# A nanobody against an Lrp/AsnC family regulator

The target is an Lrp/AsnC family transcriptional regulator from unclassified Lentisphaerota, possibly a single domain of it.

Target sequence: MAGPAIATRQPGPVPFVLAIFRDAHYCAARMTSMRKMDATDVRIAHHLGVDGRVSNRELARRLGISEGSVRQRLGRLIAQGVVRITAQANLESQPDSFLAIVAVKIDGRQLTDCARRIAKLPSVLTTMIVTGRHDLMAVILAPSRRTLVDFVTNELSTIPGVMDSETSIVLKSLDFWVDVAKMFPKERMHE

Starting nanobody, numbered sequentially along the chain: QVQLQESGGGLVQAGGSLRLSCAAAGRSFRLLAMGWFRQAPGKEREFVGTMNWESGSTYYADSVKGRFIISRDNAKNTVYLQMNSLKPEDTAVYYCAALVQPRGSLSNRRYWGQGTQVTVSS

This is the structural model for those sequences.
């Protein structure tokens, strides 16, 4: 459950849903109910997928509903983290950036805590808990090879539950789009 | 394939000092980092400090900055932890940790020592 509206994602806050992992049916049903889109919501999202700058007025016209209804629905979809409207950049436009996938083996009793800590590390674009040989995949975008090396040796290594890691450097990305804020973080805006 | 031998723990009065050491032994590996963690009774193991083996750069947990100093002997693959101005809350089992890359491997592996007890009496 990641999203840019982090500071306001609280339905006072959602009870820690990790107790829910033991009940996959409950967890899936709750997430589906919280984020279920009716047909109108889907049409709004689809129009935004084609043109992220489409106005509420134009959406209302196309859907045959009031502008107020569009505003309410879109506001809810954003607040619930179902959709996000941001600028994105194609990674191929940034040949000096290094993309890597770091596969991490984590002590099973610490998986959730380690995943949260890894997801917050500065170079991490996204974190996925996975099946297979490793427990977690972190996608790293770094401005230099030094930053990639430092991620493993200086950042990942401080987390006690992390046991092993394996880094795959991405040689070429195809149609990979990254939020502009993550590609050009504030500390680099003065360059 | 990598074995870590810790030494230097013991009982010390508050305000005192101790020096821990840990030697990494084994075949065909590249050291990436060596460092220290600790675990107090009833608590989770926590980071204390680490040294990047190539650069010699050190990083410390906030709770020990300015009091603990990591140093090394490269020739012996040995890391040291000088613990000064010890407090009762520093009481824990201290574990050496080494991050290595086995020769011919793409994986980085962490190895742990067996731990050494440090007890700080008030």
């Amino acid at each position: 459950m990641a999203g840019p509206a982090i500071a306001t994602r609280q339905p006072g806050p959602v009870p820690f849903v990790l107790a829910i992992f033991r009940d996959a049916h409950y967890c899936a049903a709750r997430m589906t109910s919280m984020r279920k889109m009716d047909a109108t919501d889907v049409r709004i999202a689809h129009h935004l997928g084609v043109d992220g700058r489409v106005s509420n007025r134009e959406l209302a016209r196309r859907l045959g509903i009031s502008e107020g209804s569009v505003r309410q629905r879109l506001g809810r979809l954003i607040a619930q983290g179902v959709v996000r409207i941001t600028a994105q950049a194609n990674l191929e436009s940034q040949p000096d950036s290094f993309l890597a996938i770091v596969a991490v083996k984590i002590d099973g009793r610490q998986l959730t805590d380690c995943a949260r800590r890894i997801a917050k590390l500065p170079s991490v674009l996204t974190t996925m808990i996975v099946t297979g040989r490793h427990d977690l995949m972190a996608v790293i975008l770094a401005p230099s090879r030094r930053t990639l090396v430092d991620f493993v040796t200086n950042e990942l290594s401080t987390i006690p539950g992390v046991m092993d890691s394996e880094t795959s450097i991405v040689l070429k990305s195809l149609d990979f789009w990254v939020d502009v804020a993550k590609m050009f973080p504030k500390e680099r805006m003065h360059e | 394939q990598v074995q870590l031998q810790e030494s230097g723990g013991g009982l010390v009065q508050a305000g005192g000092s101790l020096r821990l050491s840990c030697a990494a032994a084994g075949r065909s590996f590249r050291l990436l980092a060596m460092g220290w963690f600790r675990q107090a009774p009833g608590k989770e193991r926590e980071f204390v400090g680490t040294m990047n083996w190539e650069s010699g750069s050190t990083y410390y947990a906030d709770s020990v900055k300015g009091r603990f100093i990591i140093s090394r002997d490269n020739a012996k693959n040995t890391v040291y932890l000088q613990m000064n101005s010890l407090k009762p809350e520093d009481t824990a089992v201290y574990y050496c940790a080494a991050l290595v890359q086995p020769r011919g491997s793409l994986s980085n592996r962490r190895y742990w020592g067996q731990g050494t007890q440090v007890t700080v009496s008030s």

All structures and binding effects described here are computational predictions, not measurements.

## CDR3 and CDR2 along the target's strand and helix

The CDR3 mutations L106->R/R109->Y were predicted to weaken binding severely. In the starting design, which served as the parent, L106 grazed the target's strand at E166 and T167, and R109 lay against its D164. The variant could not be placed reliably on the target. Removing a positive charge beside an aspartate or adding one in place of a leucine could each have been costly, but the two effects could not be separated.

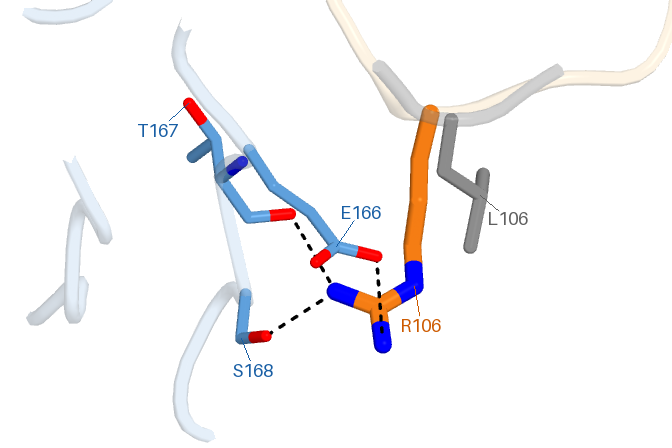
L106->R near target E166, T167 and S168, with the old side chain in gray, the new one in orange and target residues in blue. In every panel, a dashed line is a polar contact in that particular model; the discussion ignores those that don't recur across predictions.

N52->L, in CDR2, was strongly disfavored by the calculation. The parent's asparagine formed hydrogen bonds with T153 and N154 on the target's helix, whereas the variant had no trustworthy binding mode. Leucine is similar in size but its side chain cannot form hydrogen bonds, so it probably suited this polar patch poorly.

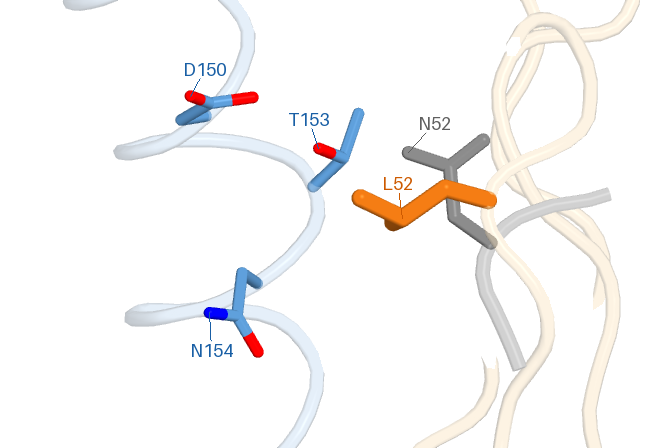
N52->L beside target D150, T153 and N154.

The CDR3 mutation P102->Y was predicted to be deleterious. Neither side chain made a lasting contact with the target. Elsewhere, binder L32 met target T153, and the backbones of binder L106 and R110 gained hydrogen bonds to target T167 and D164, respectively, while binder Y59 lost its bond to target N154. These mixed changes did not explain the outcome.

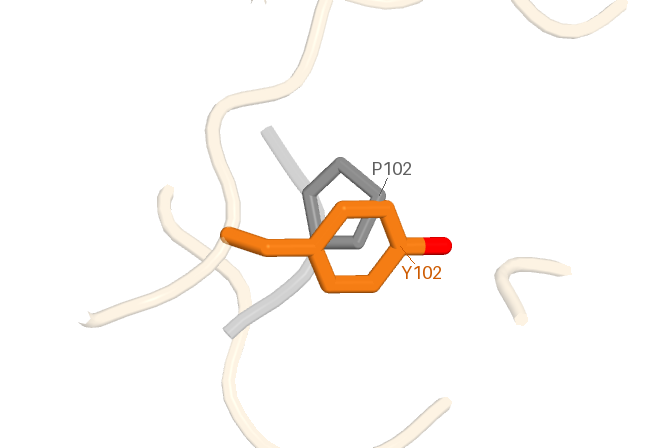
P102->Y, with no target residue close enough to be drawn.

## Around the target's D164

A33->T/R109->K was predicted to be neutral. In CDR1, threonine rested against target T153, which alanine had only brushed. Lysine kept the arginine's contact with target D164 and formed a salt bridge with it, but binder N52 lost its hydrogen bond to target N154. Gains and losses may have offset each other, and the parent was retained.

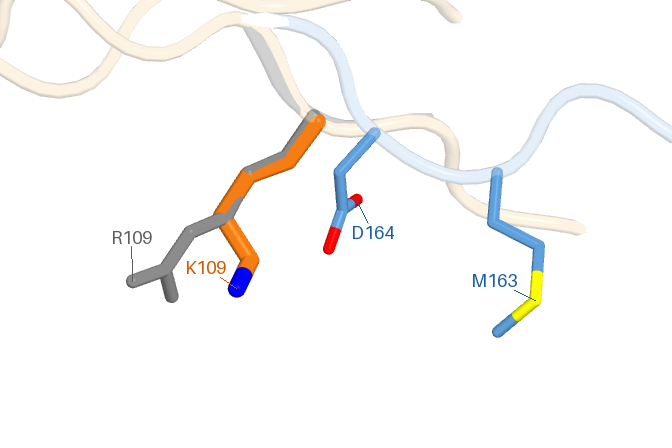
R109->K beside target M163 and D164.

The calculation favored S107->T, in CDR3. Serine had skimmed target S165 and E166, while threonine settled against D164. Binder A33 also came to rest on target T153, and binder Y59 gave up its packing and hydrogen bond at target N154 for contact with T158. Threonine adds a methyl group and, being branched close to the backbone, favors extended conformations, which may have helped CDR3 lie along the target's strand. This variant became the parent.

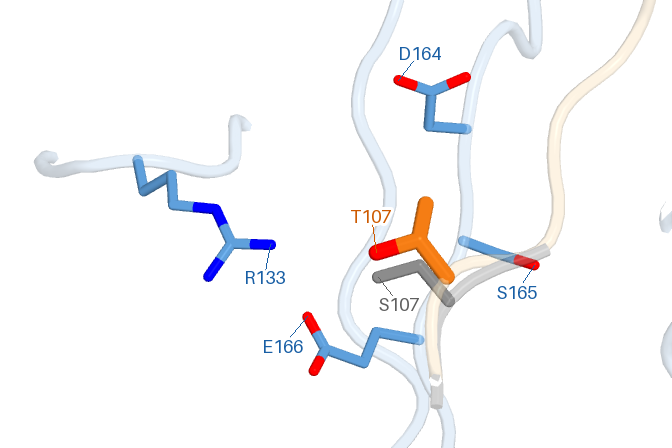
S107->T near target R133, D164, S165 and E166.

## Between the helix and the strand

L32->I/N108->W was predicted to be highly damaging. In the parent, L32 of CDR1 made only glancing contact with target T153. N108 of CDR3 leaned on target V152 and bonded to S165, including through a backbone-to-backbone hydrogen bond of the kind that pairs β-strands. No dependable complex emerged for the variant, so neither mutation could be singled out as the cause.

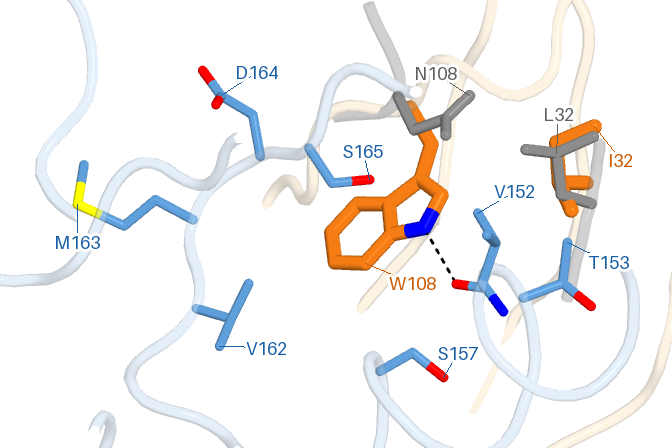
L32->I/N108->W, with target V152, T153, S157 and V162 through S165.

For L99->G/R110->M, both in CDR3, the calculation predicted a large loss of binding. L99 had covered target V152 and T153. R110 had lain against target S157, formed hydrogen bonds to the backbone of S157, I159 and P160, and paired its own backbone with M163. Glycine offers no side chain for packing, and methionine's cannot donate hydrogen bonds. Either loss might explain why the variant's position on the target was uncertain.

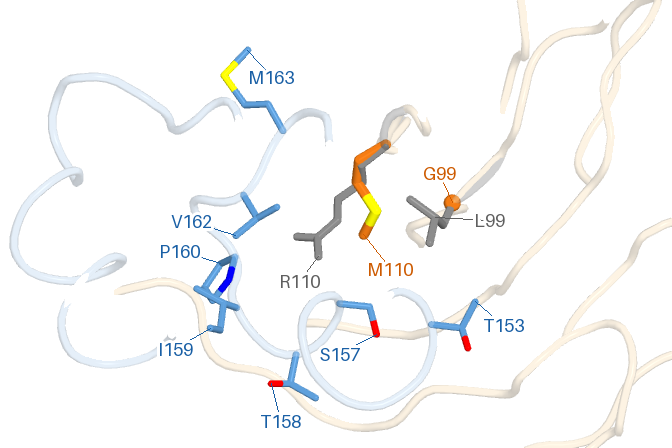
L99->G/R110->M laid onto the parent's pose, with target T153, S157 through P160, V162 and M163.

P102->K/N108->W was predicted to strengthen binding. Lysine, like the proline before it, stayed clear of the target. Tryptophan kept the backbone pairing with target S165, formed a hydrogen bond to the backbone of V152, and spread across L156, S157, V162, D164 and S165. Its large ring thus spanned helix and strand, offering both nonpolar surface and a hydrogen-bond donor.

Binder R45, L99 and L106 also gained contacts with target P160, S157 and L148, respectively. Binder A33 left target T153, and binder N52 lost hydrogen bonds to target D150 and T153, so those bonds were dispensable here. Tryptophan was the likelier source of the gain, although an indirect effect of lysine could not be excluded. The earlier result with L32->I may have reflected the isoleucine or that particular combination. Both P102->K and N108->W were carried forward in the new parent.

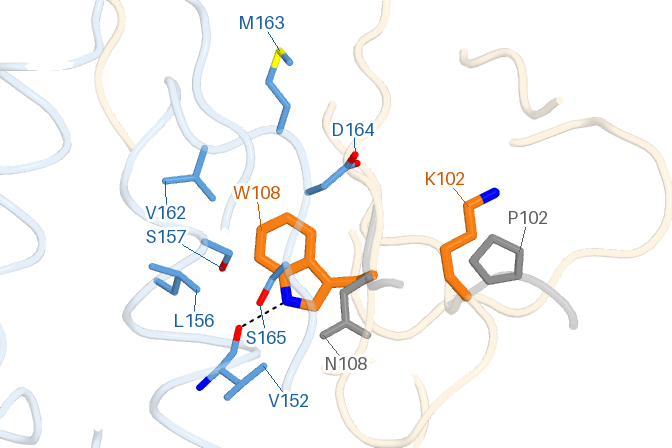
P102->K/N108->W, with target V152, L156, S157 and V162 through S165.

On its own, W108->H was predicted to be strongly deleterious. Histidine preserved the backbone pairing with target S165 and touched V152, but lacked tryptophan's broad packing and its hydrogen bond to the V152 backbone. The binder shifted: its L99 traded target S157 for V152, and its L106 left L148 and V149 for I169. The smaller, more polar ring apparently could not fill the space between helix and strand, which supported an important role for W108 in this parent.

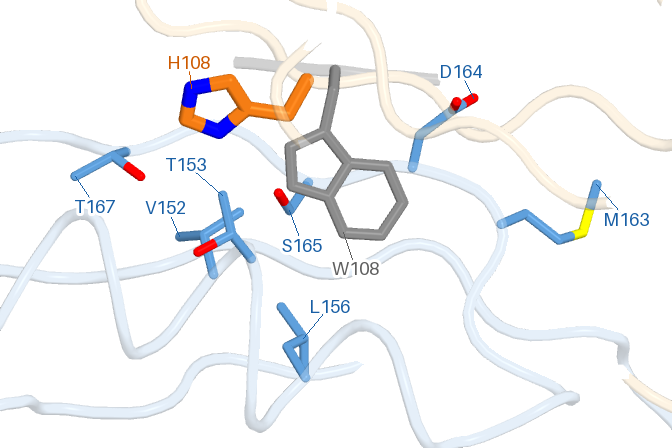
W108->H among target V152, T153, L156, M163, D164, S165 and T167.

## The CDR3 contacts on either side of W108

R110->E was predicted to weaken binding sharply. The parent's arginine formed hydrogen bonds to the backbone of target S157, I159 and V162 and paired its backbone with M163. Glutamate, in a different binding orientation, bonded to target S157 and S165 and pressed against D164. Exposed backbone carbonyls, like those at the end of a helix, suit a positive hydrogen-bond donor. Glutamate could not play that part and was probably also repelled by D164.

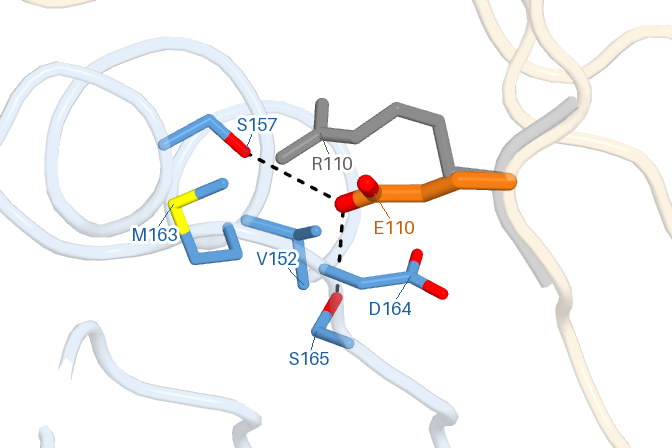
R110->E near target V152, S157, M163, D164 and S165, with the parent laid onto the new pose.

The calculation heavily disfavored L99->F/L106->I. In the parent, L99 sat on target T153 and S157, while L106 nestled among L148, V149, V152 and T167, with a backbone hydrogen bond to T167. The variant bound in another arrangement, with F99 on target V152 and T153, and I106 pairing its backbone with I169 and touching L171. Both mutations preserved hydrophobicity, which suggested that shape mattered at one or both positions.

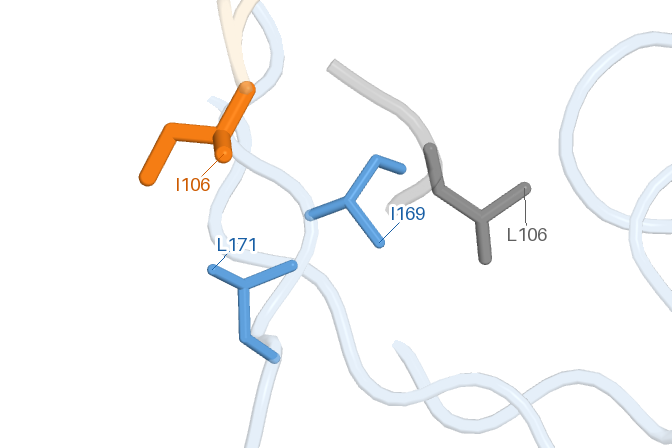
L106->I near target I169 and L171, with the parent laid onto the new pose.

R110->I was predicted to be tolerated, with essentially no change in binding. The arginine's hydrogen bonds disappeared, and isoleucine only brushed target S157, D164 and S165 as the binder adopted a different orientation. These sparse contacts did not explain the result. Arginine was evidently not indispensable, and the penalty for glutamate may have owed more to its negative charge than to the lost bonds. The parent kept R110.

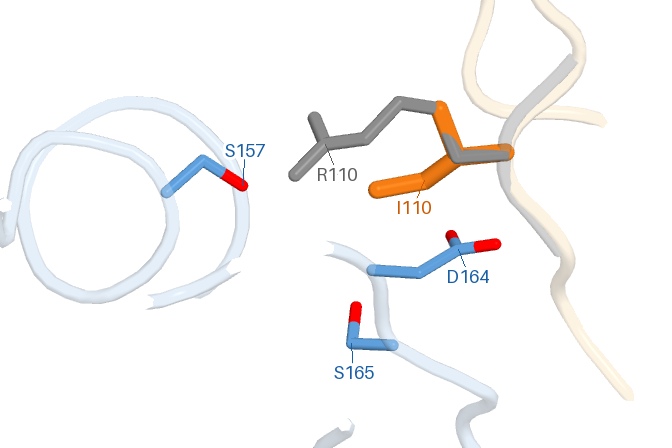
R110->I near target S157, D164 and S165, with the parent laid onto the new pose.

Binding was predicted to weaken with L99->Y. Where leucine had rested on target T153 and S157, tyrosine covered V152 and T153 and formed a hydrogen bond to S157. The binder moved, however. Its framework residue F37 left target T158 and P160 for S157, and its R45 lost P160. In CDR1, L32 reached target V149, but R30 approached the similarly charged target R145. The bulkier ring may have displaced the framework, costing more than the new hydrogen bond returned.

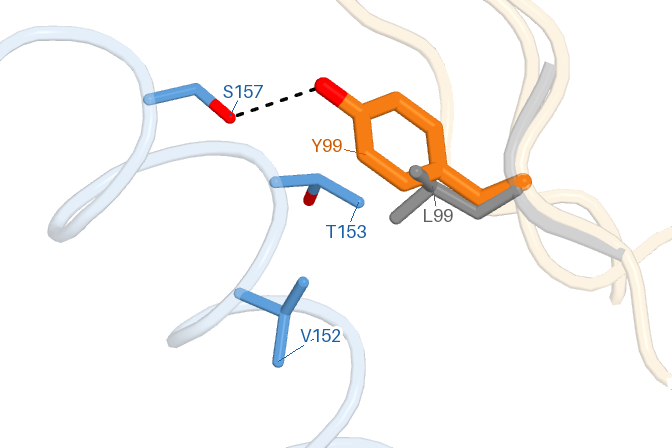
L99->Y beside target V152, T153 and S157, with the parent laid onto the new pose.

## The helix face and its adjoining loop

N52->T/R110->L was predicted to be severely damaging. In this parent, N52 only grazed target T153, while R110 held the backbone of the target's helix end and loop. The variant gave no reliable complex to inspect. Although isoleucine had been tolerated at position 110, leucine has a different shape and arrived with another mutation, so the cause remained open.

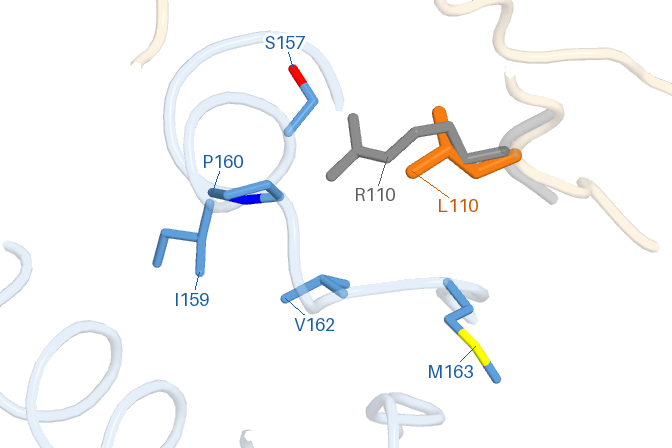
R110->L laid onto the parent's pose, with target S157, I159, P160, V162 and M163.

The pair A33->R/S105->P was predicted to be advantageous. A33 had no persistent contact in the parent, whereas arginine reached across target T153 and N154 and formed a hydrogen bond with N154. Its length and polar tip plausibly suited this part of the helix. Proline, like serine, only skimmed target T167, though it may have stiffened CDR3. The two contributions were not separated, and both mutations were kept.

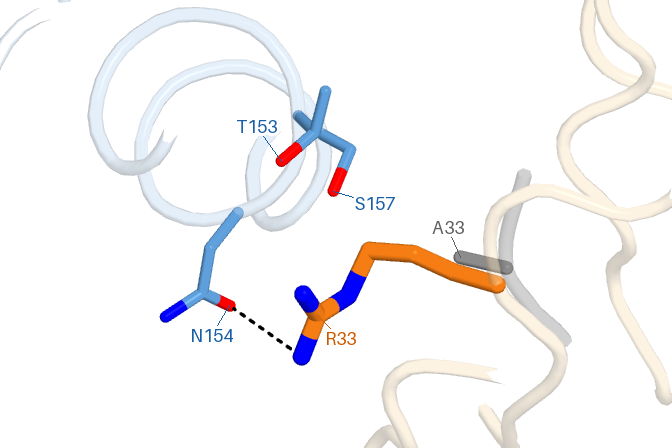
A33->R near target T153, N154 and S157.

## What the target wants from a binder

The best design combined A33->R, P102->K, S105->P, S107->T and N108->W. It was predicted to bind far more strongly than the starting nanobody, and its interface was modelled with confidence.

Final sequence: QVQLQESGGGLVQAGGSLRLSCAAAGRSFRLLRMGWFRQAPGKEREFVGTMNWESGSTYYADSVKGRFIISRDNAKNTVYLQMNSLKPEDTAVYYCAALVQKRGPLTWRRYWGQGTQVTVSS

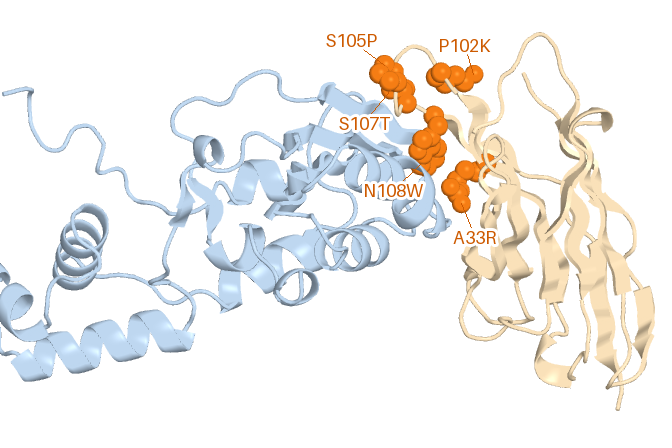
The final complex, with the target in pale blue, the binder in pale orange and the side chains that differ from the start as orange spheres.

The predictions favor a CDR3 that pairs its backbone with the target's strand at M163 and S165 while packing against the neighboring helix. At binder position 108, they favor tryptophan, a large ring that covers target L156 and V162 and bonds to the V152 backbone. Leucines at 99 and 106 fit the helix on either side of it, and threonine is preferred to serine at 107. A positive side chain at 109 suits target D164. Arginine at 110 satisfies the backbone of the helix end and loop, although isoleucine was tolerated in another orientation.

Outside CDR3, the favored design reaches target T153 and N154 with a long hydrogen-bond donor at position 33. Its F37, R45, F47, Y59 and W112 together cover target T158 and P160, though none of these binder positions was mutated. K102 and P105 contribute little or no direct contact, and their individual value is unknown.

The predictions argue against histidine at 108, a negative charge at 110, an aromatic ring at 99, tyrosine at 102 and, at least in the starting design, leucine at 52. They also caution against valuing a new hydrogen bond in isolation, since variants that gained one were still disfavored when the binder moved away from its existing contacts.